# A minibinder against a helix and its neighbouring loops on a bacterial transporter

The binder covered one face of a short helix on the target, together with the loop following it and a second loop nearby. The target was a transporter from Alphaproteobacteria, possibly a single domain of it, and the binder was a helical protein of 65 residues.

Target sequence: MTRRVVILTPDPAGPEAAMRWPAVLDRNAAPLRALGYAVDHRPWTDAGDLTAADLVLPLLAWGYPKQPERWRDMVSGWKAASVRLANGPEVLRWNADKVYLGMLAERGAPVVPARYVDRVTPDEMAVAAAAFCTDKLVAKPRFSSGAWQTIRWSPGDPIDAGPTGAAIIQPFLPDIEAGGELSLLYFGGRFSHAIRKRPQPGDFRVQPEFDGIITRHEAAPDELAAAEAVLTAAGKPLLYARIDLVRHEGALLLIEMEAIEPDLYLEHDPAAGALFGQAVTERLG

Starting binder: MSRRERRFRREFREVARELGLKNLEKNLDRIFAHLDEMGLSDEEFERILERILDAMIEEHDKRRR

Computed backbone of the complex, before any changes:
Amino acid sequence: MTRRVVILTPDPAGPEAAMRWPAVLDRNAAPLRALGYAVDHRPWTDAGDLTAADLVLPLLAWGYPKQPERWRDMVSGWKAASVRLANGPEVLRWNADKVYLGMLAERGAPVVPARYVDRVTPDEMAVAAAAFCTDKLVAKPRFSSGAWQTIRWSPGDPIDAGPTGAAIIQPFLPDIEAGGELSLLYFGGRFSHAIRKRPQPGDFRVQPEFDGIITRHEAAPDELAAAEAVLTAAGKPLLYARIDLVRHEGALLLIEMEAIEPDLYLEHDPAAGALFGQAVTERLG
Amino acid sequence: MSRRERRFRREFREVARELGLKNLEKNLDRIFAHLDEMGLSDEEFERILERILDAMIEEHDKRRR
Repeated sequence: MTRRVVILTPDPAGPEAAMRWPAVLDRNAAPLRALGYAVDHRPWTDAGDLTAADLVLPLLAWGYPKQPERWRDMVSGWKAASVRLANGPEVLRWNADKVYLGMLAERGAPVVPARYVDRVTPDEMAVAAAAFCTDKLVAKPRFSSGAWQTIRWSPGDPIDAGPTGAAIIQPFLPDIEAGGELSLLYFGGRFSHAIRKRPQPGDFRVQPEFDGIITRHEAAPDELAAAEAVLTAAGKPLLYARIDLVRHEGALLLIEMEAIEPDLYLEHDPAAGALFGQAVTERLG
Repeated sequence: MSRRERRFRREFREVARELGLKNLEKNLDRIFAHLDEMGLSDEEFERILERILDAMIEEHDKRRR
């Protein structure tokens, strides 16, 4: 019997449906199809009966941060139905809320400093700027992906384009403009490949939807050590994880750990997704 | 420069020195300009200054781990 993998995809009625998800789907499916698996896809918002799938991967469940209660309810339903999810339902709930960064920091991971607020206000920004000893901040929603409602702020700047609800405030790290952001991909706990993202001139957002420049990166030993400290602090088995780091004043700091819907950057993997395929095979048993 | 601003700058420098934090004198100028624009009462201003000093200590303690 051919093993069946289902990848969750964007809501066809939502704005994410216009993004390049079909090309990303084909890229992620290729190493699995090469191993003889049947790969199907369904919208995360209307996936039907997933209990027949041997494995369900939420890799393209884009848009869920804009609907956090819906995501919680969908994940709870999948858990109750014993859907074979990877990453598991506890990870899908935990990783969706950027408060997870605070837990990782408490467990010793090298995380970018952050303050968590119920609302971005002028006084919260002033307190954060002073506390981080900087005149440049970033504010973003607790439930977010990409640069949605994300602003750069200095004293005197407006806040109205930023988060409208619960938010995270961090120091802006100018090292992103100079050295970019690193992403290290792990499958089944094994390091696969890394990329470097640099912003276009004048834009601090490095995500592909903002035309960031992406190149393959040869991970240094200290970068691997930082990423592995993050995985140890997470303390959860992960089929896939992307560890996003920045080097700031010689130290490597975690910006985000993505364990729900990361771009895997398989087009930059010299092994063409072999470790991803291996991790899926191991999970299938 | 107001009396309250001079006092806060002294306290900020003392805490920053004890914690080994980098000097942000131009950042203090910008922060105070921002606070002045908020139209704070003396009591509100003092509470924010206390929050800033407490937050500086808290962030330093986190980084020492």

The target helix ran from P122 to F132, with acidic D123 and E124 near one end and a mostly nonpolar stretch, A126, V127 and A129 to A131, further along. Beyond it lay the C133–D135 loop, while the second loop carried P155 and G156. At the start, the binder's helix 2 reached both loops and its helix 3 lay along the target helix. All structures and outcomes here were computed, and none was tested experimentally.

## The rim of the site and the P155 loop

Trial 1 introduced L24M and R51K, and predicted affinity stayed about the same. The binder's M24 touched target C133 as the leucine had. K51 kept the contact with V127 and the salt bridge to E124 but lost the one to D123, while binder H34 gained a hydrogen bond to the G156 backbone. Both edits preserved the general chemistry, which may explain the even result. Neither was kept.

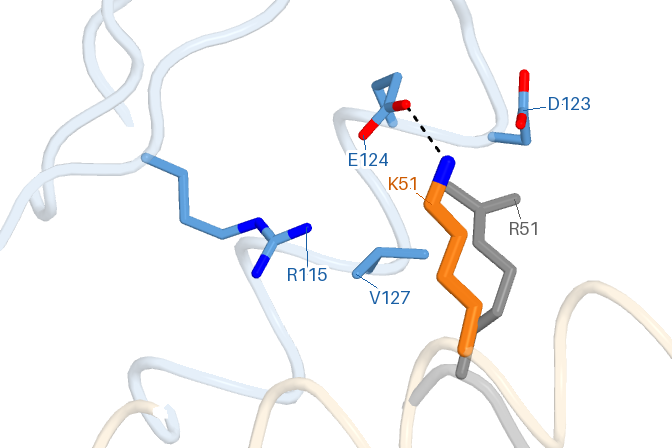
R51K is shown near target R115, D123, E124 and V127, with the old side chain in gray, the new one in orange and target residues in blue. Each close-up shows one of several predicted models, with close polar atoms joined by dashes; some don't hold up in repeat predictions, and the text doesn't count them.

Trial 2 made the edit H34S, which was predicted to boost binding. The histidine had rested against target P122, W153 and P155 and hydrogen-bonded to the P122 backbone, whereas the serine touched only P155. The lost contacts do not explain a gain, though a smaller side chain may have let helix 2 settle more comfortably. This became the best design so far.

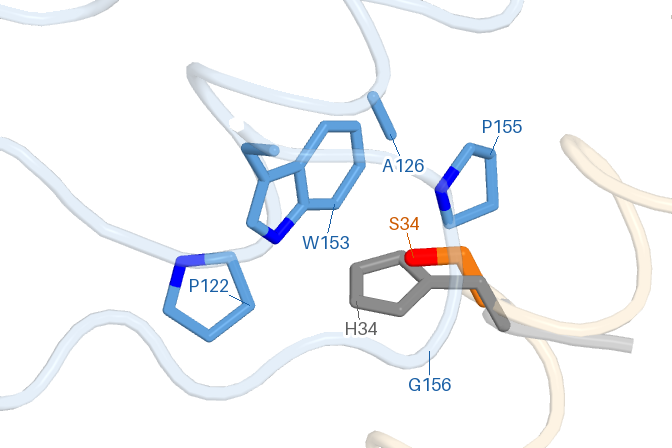
H34S is shown with target P122, A126, W153, P155 and G156.

In trial 3, E37D and E58L went in together, and the modelled interaction got weaker. Binder E37 had only grazed target G156, and E58 had grazed R115; neither replacement held a lasting contact. The binder also shifted. Its N27 traded contacts with C133 and T134 for a hydrogen bond to D135, R30 stopped leaning on D135, and N23 and L24 picked up D135 and A129, respectively. Losing a negative charge near R115 may have mattered, but the edits could not be separated, and both were dropped.

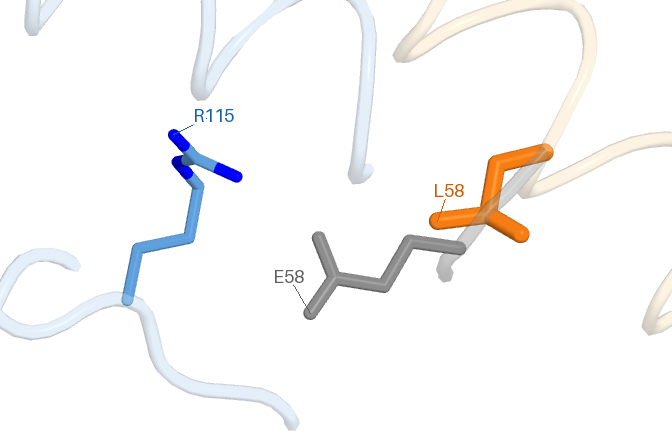
E58L is shown beside target R115.

Trial 4 paired S34F with M56R and was predicted to destabilize the complex severely. Binder S34 had touched target P155, and M56 had touched A130, but the variant could no longer be placed reliably. A phenyl ring might crowd a spot where serine had outdone histidine, although this trial alone could not assign blame. The pair was discarded.

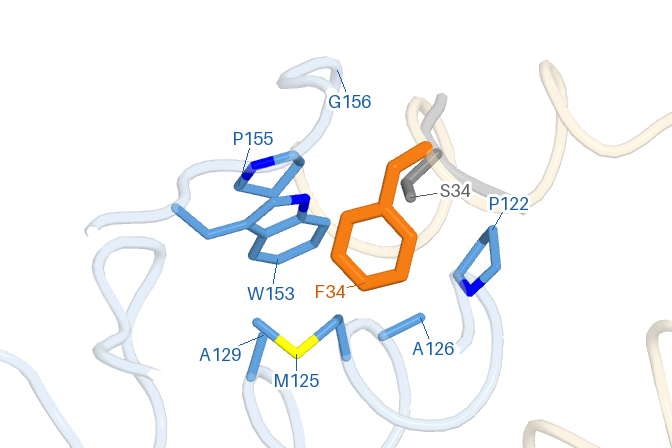
S34F, laid onto the earlier design's pose, is shown among target P122, M125, A126, A129, W153, P155 and G156.

With E37Q alone in trial 5, predicted affinity fell. The glutamine lost the faint contact with target G156, as the aspartate had. So small a change hardly explains the result, but neither keeping only the charge nor keeping only the length had preserved that contact. E37 stayed.

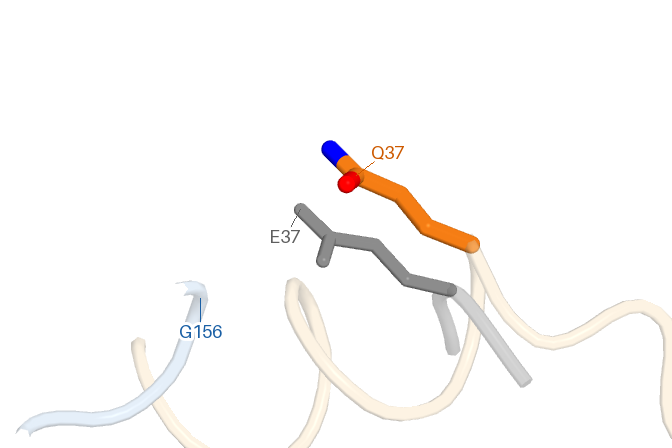
E37Q is shown next to target G156.

## The two ends of the target helix

Trial 6 tried I48Y, and the predicted effect was strongly negative. The binder's isoleucine had sat against target D123, and with tyrosine no dependable binding arrangement emerged. A long, rigid aromatic side chain was probably too bulky against this end of the helix, so the isoleucine remained.

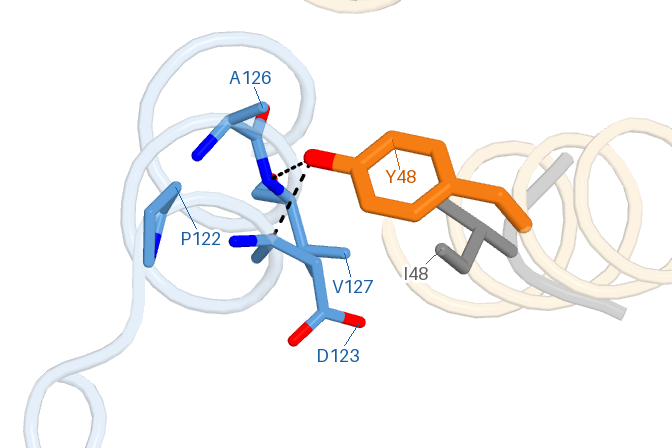
I48Y is shown with target P122, D123, A126 and V127.

Trial 7 combined M38H and E59L, which were predicted to diminish binding greatly. Binder M38 had covered target P122 and D123 at one end of the helix, and E59 had covered A131 and F132 at the other. Afterwards the binder's position was uncertain. Both edits exchanged a long, flexible side chain for a shorter one of different polarity, and either could have been responsible. Neither was carried forward.

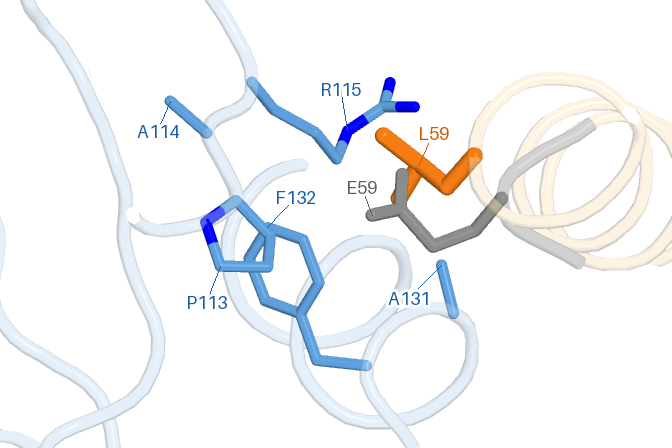
E59L is shown with target P113, A114, R115, A131 and F132.

In trial 8 the edit was N23R, and the modelled interaction got much weaker. Binder N23 had made no persistent contact with the target, yet the arginine variant had no well-defined placement. The contacts offer no explanation, though asparagine may have helped shape the beginning of helix 2. It was retained.

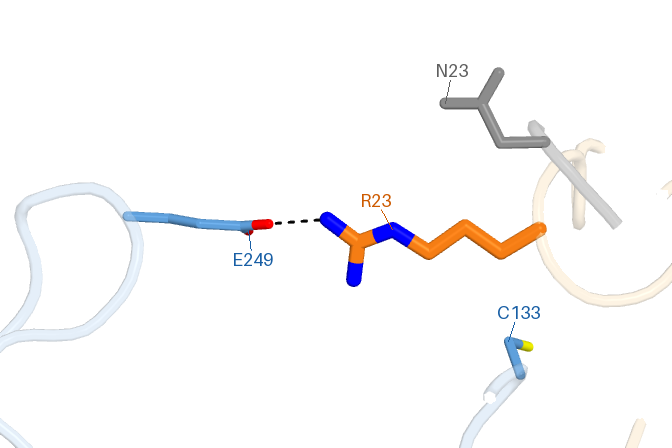
N23R is shown near target C133 and E249.

## The alanine face and the C133 loop

Trial 9 brought in I48L and I52M, and predicted affinity rose sharply. Binder L48 met target D123 just as the isoleucine had. M52 kept V127 and A130 and also reached A126, suggesting that a longer, flexible nonpolar chain suited the shallow surface formed by these small residues. Helix 1 joined in too, with F8 against A130 and both F12 and V15 against C133. Some contacts of binder N27 and R30 with the C133–D135 loop were lost. This variant became the best design so far.

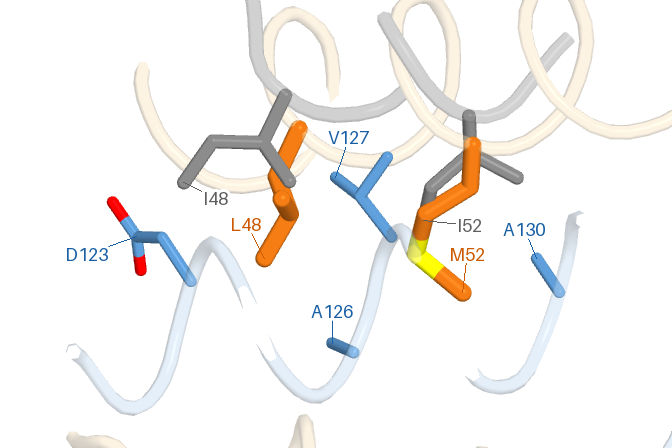
I52M and I48L are shown against target D123, A126, V127 and A130.

Trial 10 made I31R and R51G, a pair predicted to destabilize the complex badly. Binder I31 had by then only brushed target P155, while R51 had formed a salt bridge with E124 and lain against V127, despite the nearby positive charge of R115. The variant could not be positioned with any certainty. Glycine removes that side chain and tends to loosen a helix, and arginine at 31 would put a charge near a nonpolar surface, so both were plausible causes. Both were rejected.

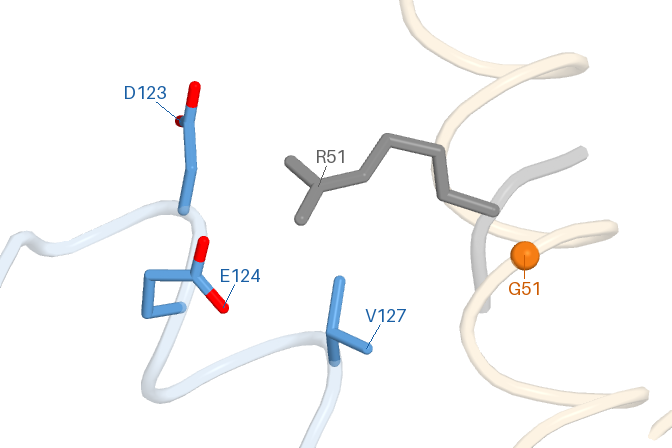
R51G, laid onto the earlier design's pose, is shown with target D123, E124 and V127.

Trial 11 joined N27L with M56R and was predicted to stabilize the complex. Binder N27 had touched only target D135, whereas leucine spread across C133, T134 and D135. R56 kept the methionine's contacts with A130 and C133 and added A131, hydrogen-bonding to its backbone. Arginine can lay its aliphatic stem on a nonpolar patch while its tip meets a carbonyl exposed at a helix end, which may be why it suited this spot.

Elsewhere, binder F12 replaced F8 at A130, L19 replaced V15 at C133, and R30 again leaned on D135. The credit could not be divided between the edits, and both entered the best design so far. Because M56R was accommodated here, S34F looked the likelier cause of the trial 4 result, although the surrounding sequence had changed.

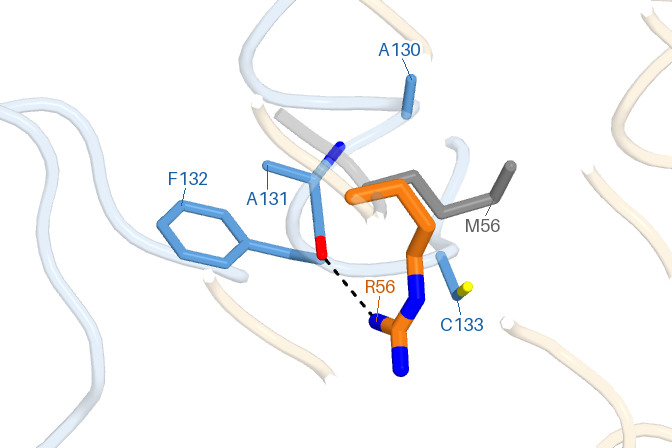
M56R is shown with target A130, A131, F132 and C133.

## Helix 3 along D123, V127 and A131

Trial 12 made the reversion L48I, which left the modelled interaction essentially unchanged. Either residue sat against target D123, and L48 was kept. This implied that I52M had supplied most of the gain in trial 9.

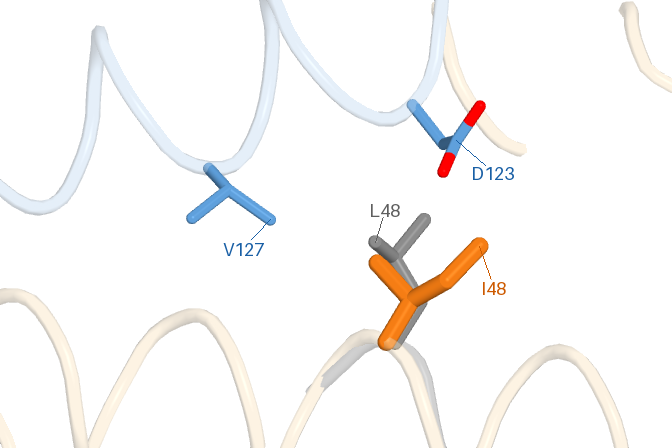
L48I is shown with target D123 and V127.

In trial 13, L48W and R51M were predicted to diminish binding sharply. Binder W48 still touched target D123, and M51 still touched V127, but the arginine's salt bridges to D123 and E124 were gone, and binder M38 lost P122. The missing charge and the large ring could each have contributed, the ring echoing the tyrosine of trial 6. Neither edit was kept.

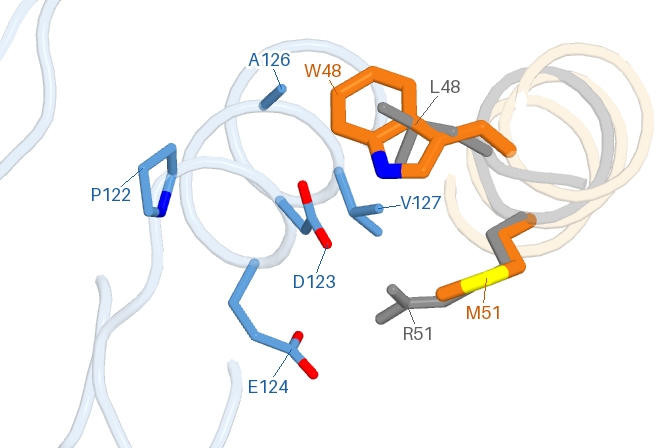
R51M and L48W are shown with target P122, D123, E124, A126 and V127.

Trial 14 tried A55P, and predicted affinity fell steeply. Binder A55 had sat against target A131, and the proline variant had no trustworthy placement. Proline lacks the amide hydrogen needed within a helix, so it probably distorted helix 3 where it crossed the target. The alanine stayed.

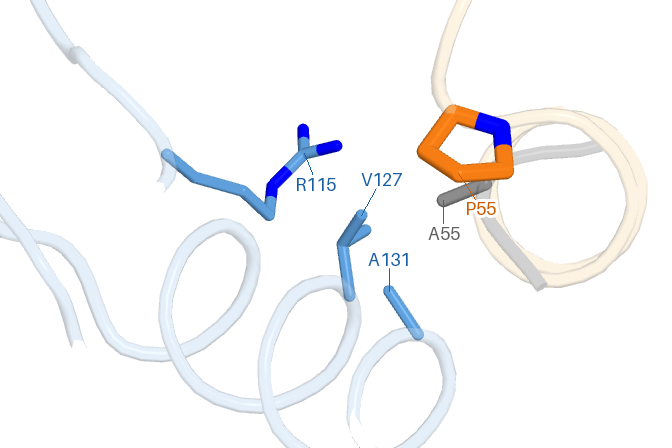
A55P is shown with target R115, V127 and A131.

## What this surface wants from a binder

The best design overall came from trial 11 and carried N27L, H34S, I48L, I52M and M56R. Its interface was modelled with confidence, and its predicted binding was far stronger than that of the start.

Final binder: MSRRERRFRREFREVARELGLKNLEKLLDRIFASLDEMGLSDEEFERLLERMLDARIEEHDKRRR

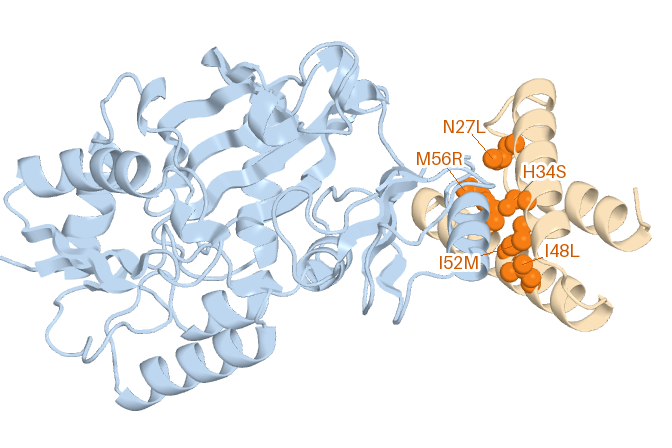
The whole final complex is shown with the target in pale blue, the binder in pale orange and the side chains that differ from the start as orange spheres.

The predictions favored nonpolar cover over the target's alanine face and C133 loop. In the final design, binder M52 lay over V127 and A130, A55 met A131, and I31 met A129, while F12, L19 and L27 gathered around C133. Position 48 did well with either leucine or isoleucine. Position 34 favored a small residue, and its serine ended up hydrogen-bonded to the G156 backbone.

Around this core, the predictions favored a positive side chain at binder position 51 facing D123 and E124, and supported arginine at 56 reaching the A131 backbone. R30 paired with D135, and M38 and E59 covered the two ends of the target helix.

The changes to avoid, by prediction, were aromatic bulk at 48 and probably at 34, proline at 55, arginine at 23 and the loss of glutamate at 37. Removing the charge at 51, adding one at 31, or replacing M38, E58 or E59 also looked risky, though those changes were tested only in pairs.